# Mutating a minibinder against dihydroneopterin aldolase/epimerase

The target was a dihydroneopterin aldolase/epimerase domain-containing protein from Bacteria candidate phyla.

Target sequence: MLTISGIKLYTNIGISEEERKEKREIDADVSIDADNFVDLKEVYSLIKDTVEGSAYTLIEDVAKRLLSVLVDVYKPNTLTVKVRKPNPPIGGRVDYIECELVYRGDTKTPNL

Starting binder: DEEEKREFIEEIFEEFREEDFRGFPWEFESFDEESNIVTFYAKAPDPFGINGIVYARIRIRLID

Computed backbone of the complex, before any changes:
């Protein structure tokens, strides 16, 4: 199992097009349990490329895209993705919002 | 104070239900007074359409 916590990411994210014009800092945690060897440097690079190489409306969209990419590449037994956005525009008194997605696959699938 | 937090949580929940179009039918799960974290959950479909299960949660940390 590989766990990477506190990943700082800078991406264009927001509900409006104006908000998406500037990059914002978001945080991510990723935990991967796979039958094959999982290289930390490769996972980190893939996370950075996926999140920072596109624009998003919602943190849920970031989490879904990251989950989708990592499942496709690593075919994990389990995968947890957490994405946090500090100070979201919800009601004015929020420290952060976090989206957590947990994927569970079929562990009997042959390694290939 | 507690009543104000309860009303704010209900406002957040109503906002999420109105934004059900964010892709998931979010439901209230819990509020933890020690951490000031509100949790909503949804059972999400498999994003690839492959054999798998996805569980989704949103956590919101409130400012006192």
């Amino acid at each position: 199992m590989l766990t990477i916590s506190g990943i700082k990411l800078y991406t264009n994210i927001g509900i409006s097009e104006e908000e998406r014009k500037e990059k914002r800092e978001i945080d991510a945690d990723v935990s991967i349990d796979a039958d094959n060897f999982v290289d930390l440097k490769e996972v980190y690079s893939l996370i950075k490329d996926t999140v920072e190489g596109s624009a998003y409306t919602l943190i849920e969209d970031v989490a879904k895209r990251l989950l989708s990419v990592l499942v496709d590449v690593y075919k994990p037994n389990t995968l947890t993705v957490k994405v946090r956005k500090p100070n979201p525009p919800i009601g004015g008194r929020v420290d952060y919002i976090e989206c957590e997605l947990v994927y569970r696959g079929d562990t009997k699938t042959p390694n290939l | 104070d507690e009543e104000e937090k309860r009303e704010f949580i209900e406002e957040i929940f109503e906002e999420f239900r109105e934004e059900d179009f964010r892709g998931f039918p979010w439901e209230f799960e819990s509020f933890d007074e020690e951490s000031n974290i509100v949790t909503f959950y949804a059972k999400a479909p498999d994003p690839f359409g492959i054999n798998g299960i996805v569980y989704a949660r949103i956590r919101i940390r409130l400012i006192d």

All structures and binding outcomes here were computed predictions, with no experiment behind them.

1. Carrying F48->H, the binder was predicted to bind about as well as the starting design. In a binder loop, F48 had rested against the target's S68, whereas histidine found no steady partner. That contact apparently mattered little, and the starting sequence remained the working design.

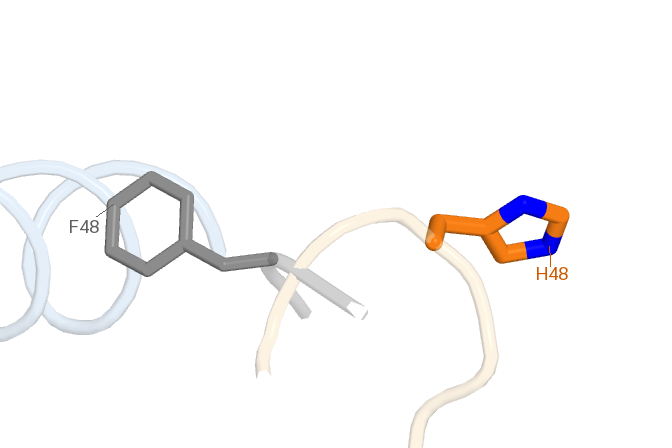
F48->H, with the old binder laid onto the new pose, the old side chain gray and the new orange; target residues, blue in other close-ups, are too distant to appear. Throughout, dashed lines are the polar contacts of just the one model drawn; the text counts only contacts that most of the models share.

2. For F8->Y with R61->K, the predicted change in binding was negligible, and neither was kept. In the binder's first helix, tyrosine retained F8's contact with target R93 but lost V94. On the binder's third strand, lysine gave up the salt bridge to target D95 while preserving the packing and backbone hydrogen bonds with D95 and Y96. The salt bridge looked dispensable, although contacts gained elsewhere may have compensated.

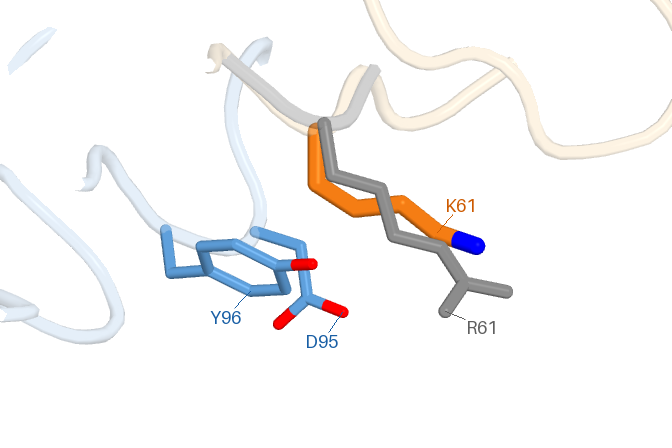
R61->K beside target D95 and Y96.

3. In this binder, E19->R boosted predicted binding. The loop glutamate had made no lasting contact, but arginine lay against target L58 and formed a salt bridge with E60. Its long, positively charged side chain probably suited this pairing of a hydrophobic residue and an acid. Nearby, binder F21 gained contact with target L101, and binder R22 replaced F24 against target K64. The mutant became the working design.

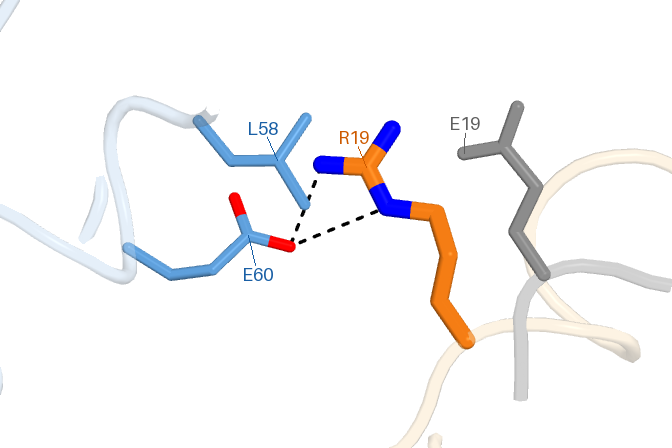
E19->R with target L58 and E60, the old binder laid onto the new pose.

4. Predicted affinity was essentially unaltered by I63->L, which was not kept. Near the binder's C-terminus, both residues packed against target R93, V94 and D95 and made a backbone hydrogen bond to R93. The site seemed to accept either hydrophobic shape.

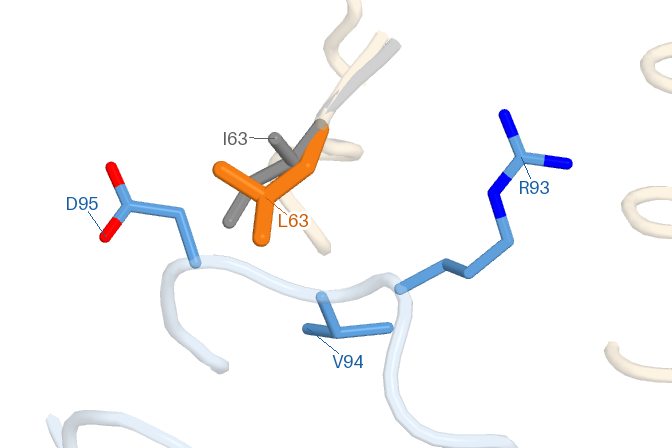
I63->L beside target R93, V94 and D95.

5. V54->F with A56->T was unfavorable for predicted binding, and both were dropped. On the binder's third strand, V54 had touched target L101 and Y103. Phenylalanine touched L67 and Y103 instead, while threonine pressed on L101, which alanine had only grazed. Binder Y55 lost its contact with target R104. The larger side chains may have crowded this face of the strand, though neither was tested alone.

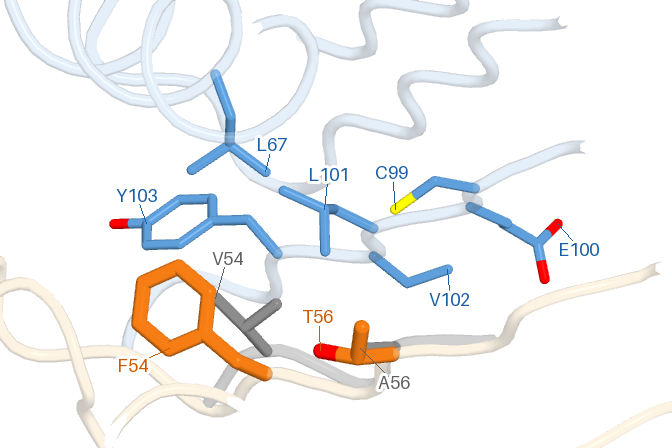
V54->F and A56->T with target L67 and C99 through Y103.

6. Carrying Y55->M and R61->K, the mutant was expected to bind much like the working design, which stayed in place. Methionine lost the tyrosine's packing against target R104, and lysine again lost the salt bridge to target D95. Both strand positions kept their backbone hydrogen bonds, suggesting that strand pairing mattered more here than these side chains.

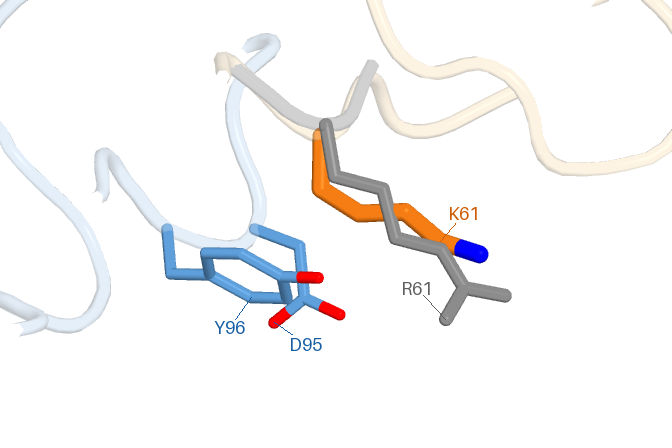
R61->K next to target D95 and Y96.

7. For R22->Y, N51->P and I60->V together, the computed change in binding was an increase. In the binder's loops, tyrosine kept the contact with target K64 and added a hydrogen bond to D61, while proline exchanged a backbone hydrogen bond with target D106 for a hydrogen bond to Y103. On the strand, the smaller valine held target V94 and I97 but lost I90. The new bonds or a stiffer proline loop could have helped, but the contributions could not be separated. All three entered the working design.

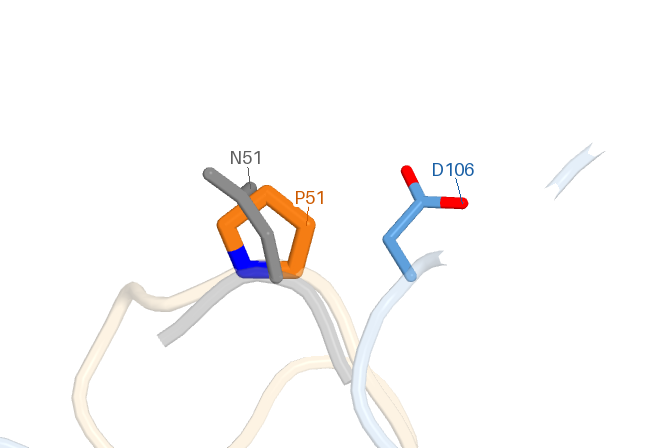
N51->P beside target D106.

8. In this binder, E15->K, G52->L and R61->K sharply reduced predicted binding and were discarded. No reliable bound arrangement emerged, so the new contacts were unknown. Previously, binder E15 in the first helix had brushed target I90, and binder G52, in a loop, had skimmed target Y103 through D106. Since R61->K had been tolerated twice, the charge reversal or the loss of the small, flexible glycine seemed the likelier cause.

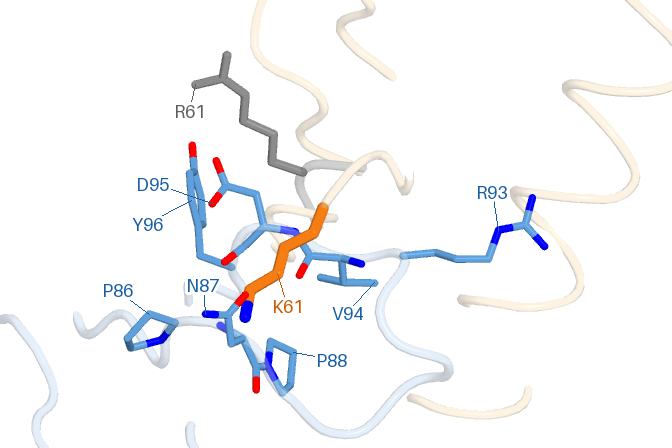
R61->K with the mutant laid onto the earlier pose, among target residues including R93, D95 and Y96.

9. Modelled affinity stayed about level with F16->L, I50->A and R59->M, and none was kept. The smaller residues lost helix residue F16's faint contact with target I97 and loop residue I50's packing against target V71. On the strand, methionine gave up salt bridges to target E98 and E100 but packed against E98 and kept the backbone bond. Binder F48 shifted onto target V71 and Y103, perhaps offsetting the losses.

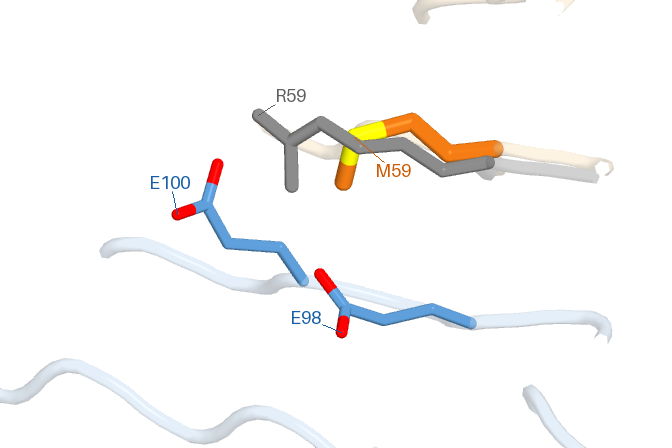
R59->M with target E98 and E100.

10. The combination of E4->K, Y55->R and V60->T was highly unfavorable for predicted binding and was dropped. The mutant could not be placed with confidence, leaving only the old contacts as clues. Binder E4, in the first helix, had lain near target R93, and binder Y55 against target R104, so both new positive charges risked repulsion. Threonine also put a hydroxyl where valine had met the target's hydrophobic V94 and I97. Any of these might have contributed.

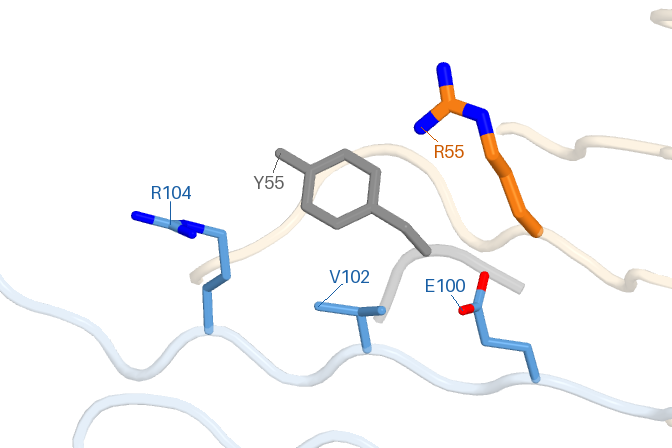
Y55->R with target E100, V102 and R104, the mutant laid onto the earlier pose.

11. Carrying F8->L and I63->L, the mutant was predicted to be a stronger binder and became the working design. Binder L8 kept contact with target R93 but lost I90 and V94, while binder L63 reproduced the isoleucine's contacts. I63->L alone had been neutral in an earlier design, which hinted at F8->L or the combination. The contacts did not explain the gain.

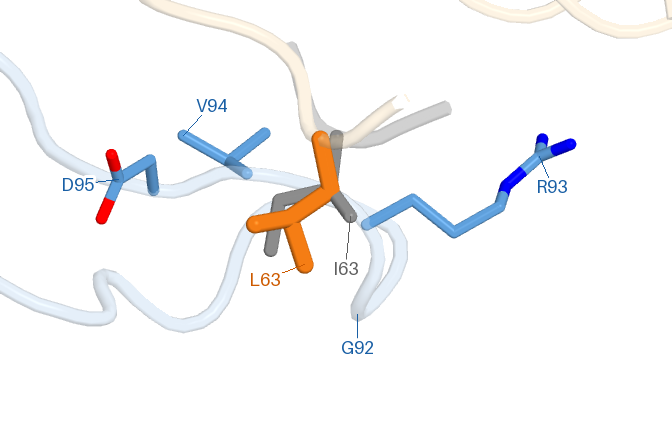
I63->L alongside target G92, R93, V94 and D95.

12. For E15->Y, F21->R and A56->Y, the predicted change in binding was a large decrease, and none was kept. Binder Y15 packed against target I90, and binder position 21 moved from target L101 to L58. Binder Y56 now pressed on target L101, while binder I50 and P51 lost target Y103 and binder V54 lost target L67. A bulky ring replacing alanine may have pushed this region apart, though losing F21's hydrophobic contact could also have hurt.

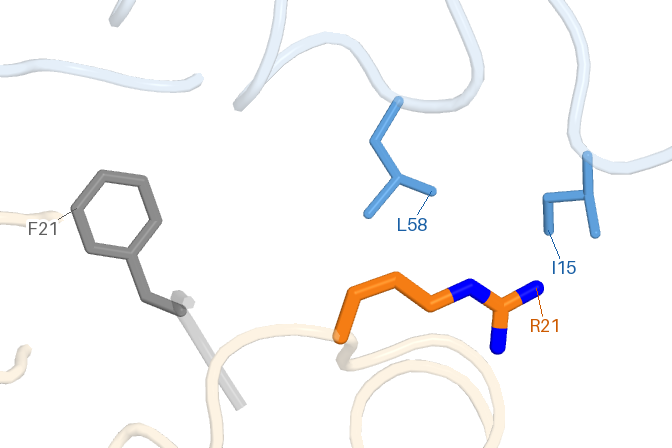
F21->R with target I15 and L58, the old binder laid onto the new pose.

13. In this binder, G52->V with Y55->E reduced predicted binding, so the working design stood. Valine packed against target Y103, which glycine had barely reached, and glutamate lost the tyrosine's contact with target R104. Hydrogen bonds from binder P51 to target Y103 and from binder I53 to target R104 also disappeared. The added packing seemed to come at the expense of backbone pairing.

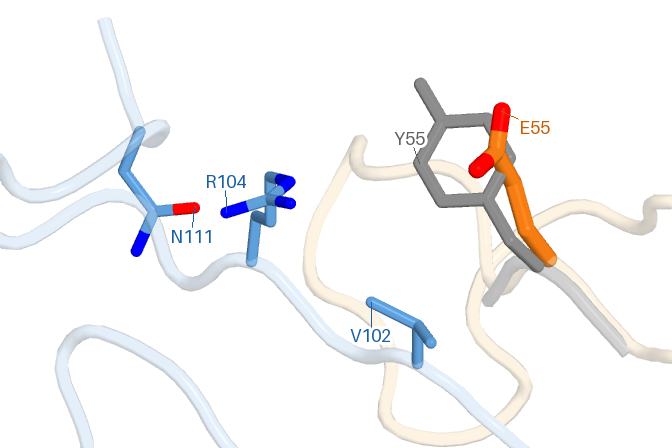
Y55->E near target V102, R104 and N111.

14. Predicted affinity was compromised by P25->V, which was dropped. Neither residue at this loop position made steady contact with the target. Elsewhere, binder V54 lost target L67, while binder F16 and F21 gained contacts. These shifts offered no clear explanation, though proline may have helped hold the loop's shape.

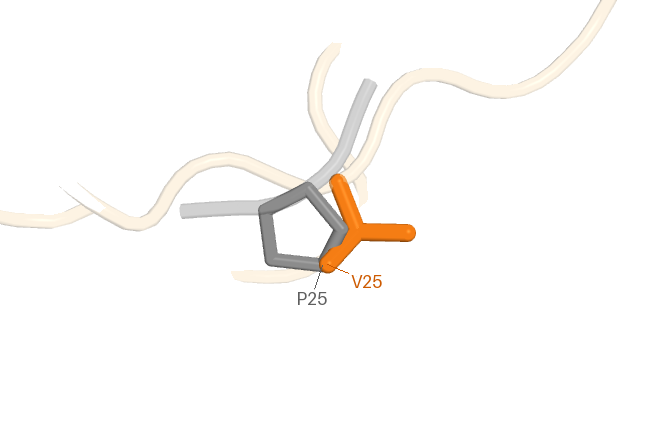
P25->V, with no target residue close enough to be drawn.

15. Together, E4->R, K43->R and R57->W were neutral for predicted binding and were not carried forward. Binder R4 approached the like-charged target R93, and position 43, on the binder's second strand, stayed out of contact. On the third strand, tryptophan kept the backbone bond to target E100 and added packing against E100 and V102. That packing either added little or was cancelled by repulsion.

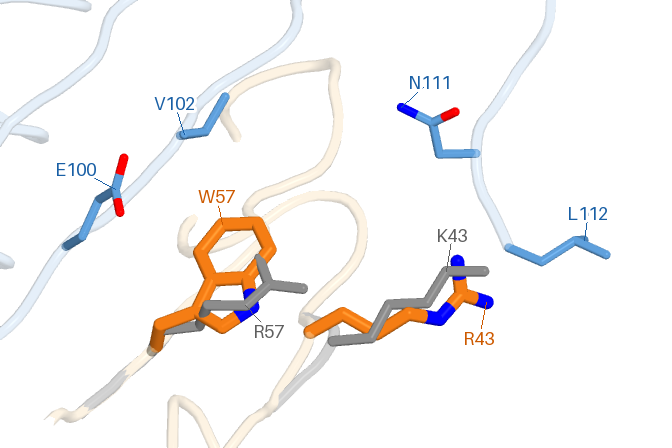
R57->W and K43->R with target E100, V102, N111 and L112.

16. Carrying A56->N and R57->H, the mutant was predicted to be a far weaker binder and was discarded. Histidine preserved the backbone bond to target E100. Asparagine pressed against target L101, which alanine had only brushed, and binder V54 lost target L67 and Y103. A larger, polar residue probably fitted this hydrophobic patch poorly, although histidine's share was not isolated.

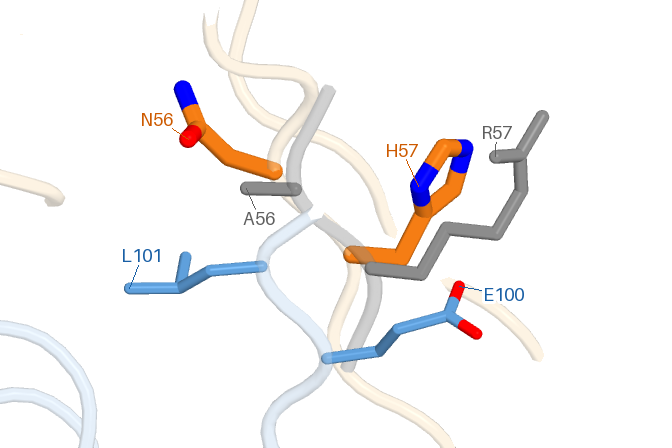
R57->H and A56->N beside target E100 and L101.

17. For G52->V alone, the computed change in binding was a steep decrease, and glycine was retained. Glycine had skimmed target Y103 through G105, whereas valine only grazed L101. Binder P51 and I53 again lost their hydrogen bonds to target Y103 and R104, and binder R19 slipped off target L58. The loop probably needed glycine's small size or backbone freedom. Why the loss was milder alongside Y55->E was unclear.

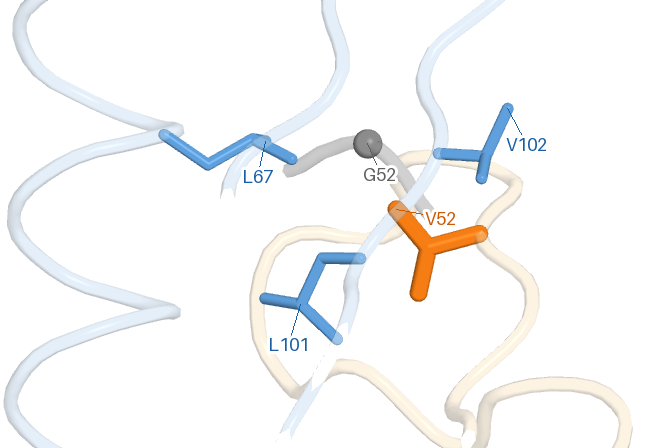
G52->V with target L67, L101 and V102, the old binder laid onto the new pose.

The best design was mutant 11, which carried F8->L, E19->R, R22->Y, N51->P, I60->V and I63->L. It was predicted to bind far better than the starting binder, with a confidently modelled interface.

Final binder: DEEEKRELIEEIFEEFRERDFYGFPWEFESFDEESNIVTFYAKAPDPFGIPGIVYARIRVRLLD

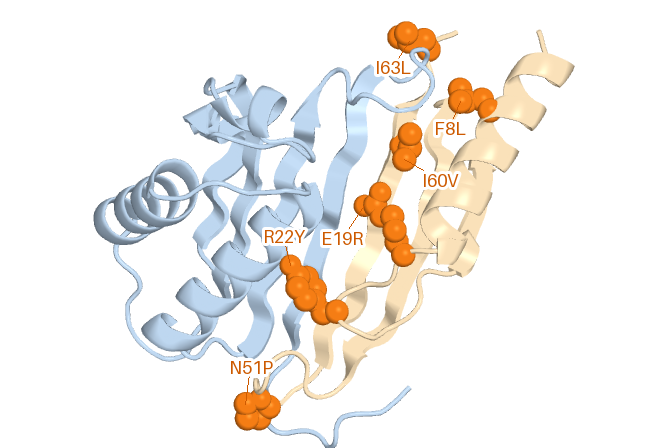
The final complex, with the target pale blue, the binder pale orange and the side chains that differ from the start as orange spheres.

The predictions favored a binder whose third strand paired with the target's, with backbone hydrogen bonds from binder positions 53, 55, 57, 59, 61 and 63 running along the target from R104 back to R93. Between them, the binder's hydrophobic V54, I58 and V60 covered target L67, L101, Y103, C99, I97 and V94. Binder position 63 accepted leucine or isoleucine, and the salt bridges from binder R59 and R61 appeared replaceable.

Beside the strand, the clearest predicted gain came from arginine at binder position 19, facing target L58 and E60. Binder Y22, P51 and V60 were favored as a group, as were L8 and L63.

The predictions also favored keeping binder G52 and P25, despite their scant contact with the target, and argued against enlarging A56, though it was never mutated alone. More tentatively, they argued against extra bulk at binder position 54, and against combining positive charges near target R93 and R104 with a polar residue at binder position 60.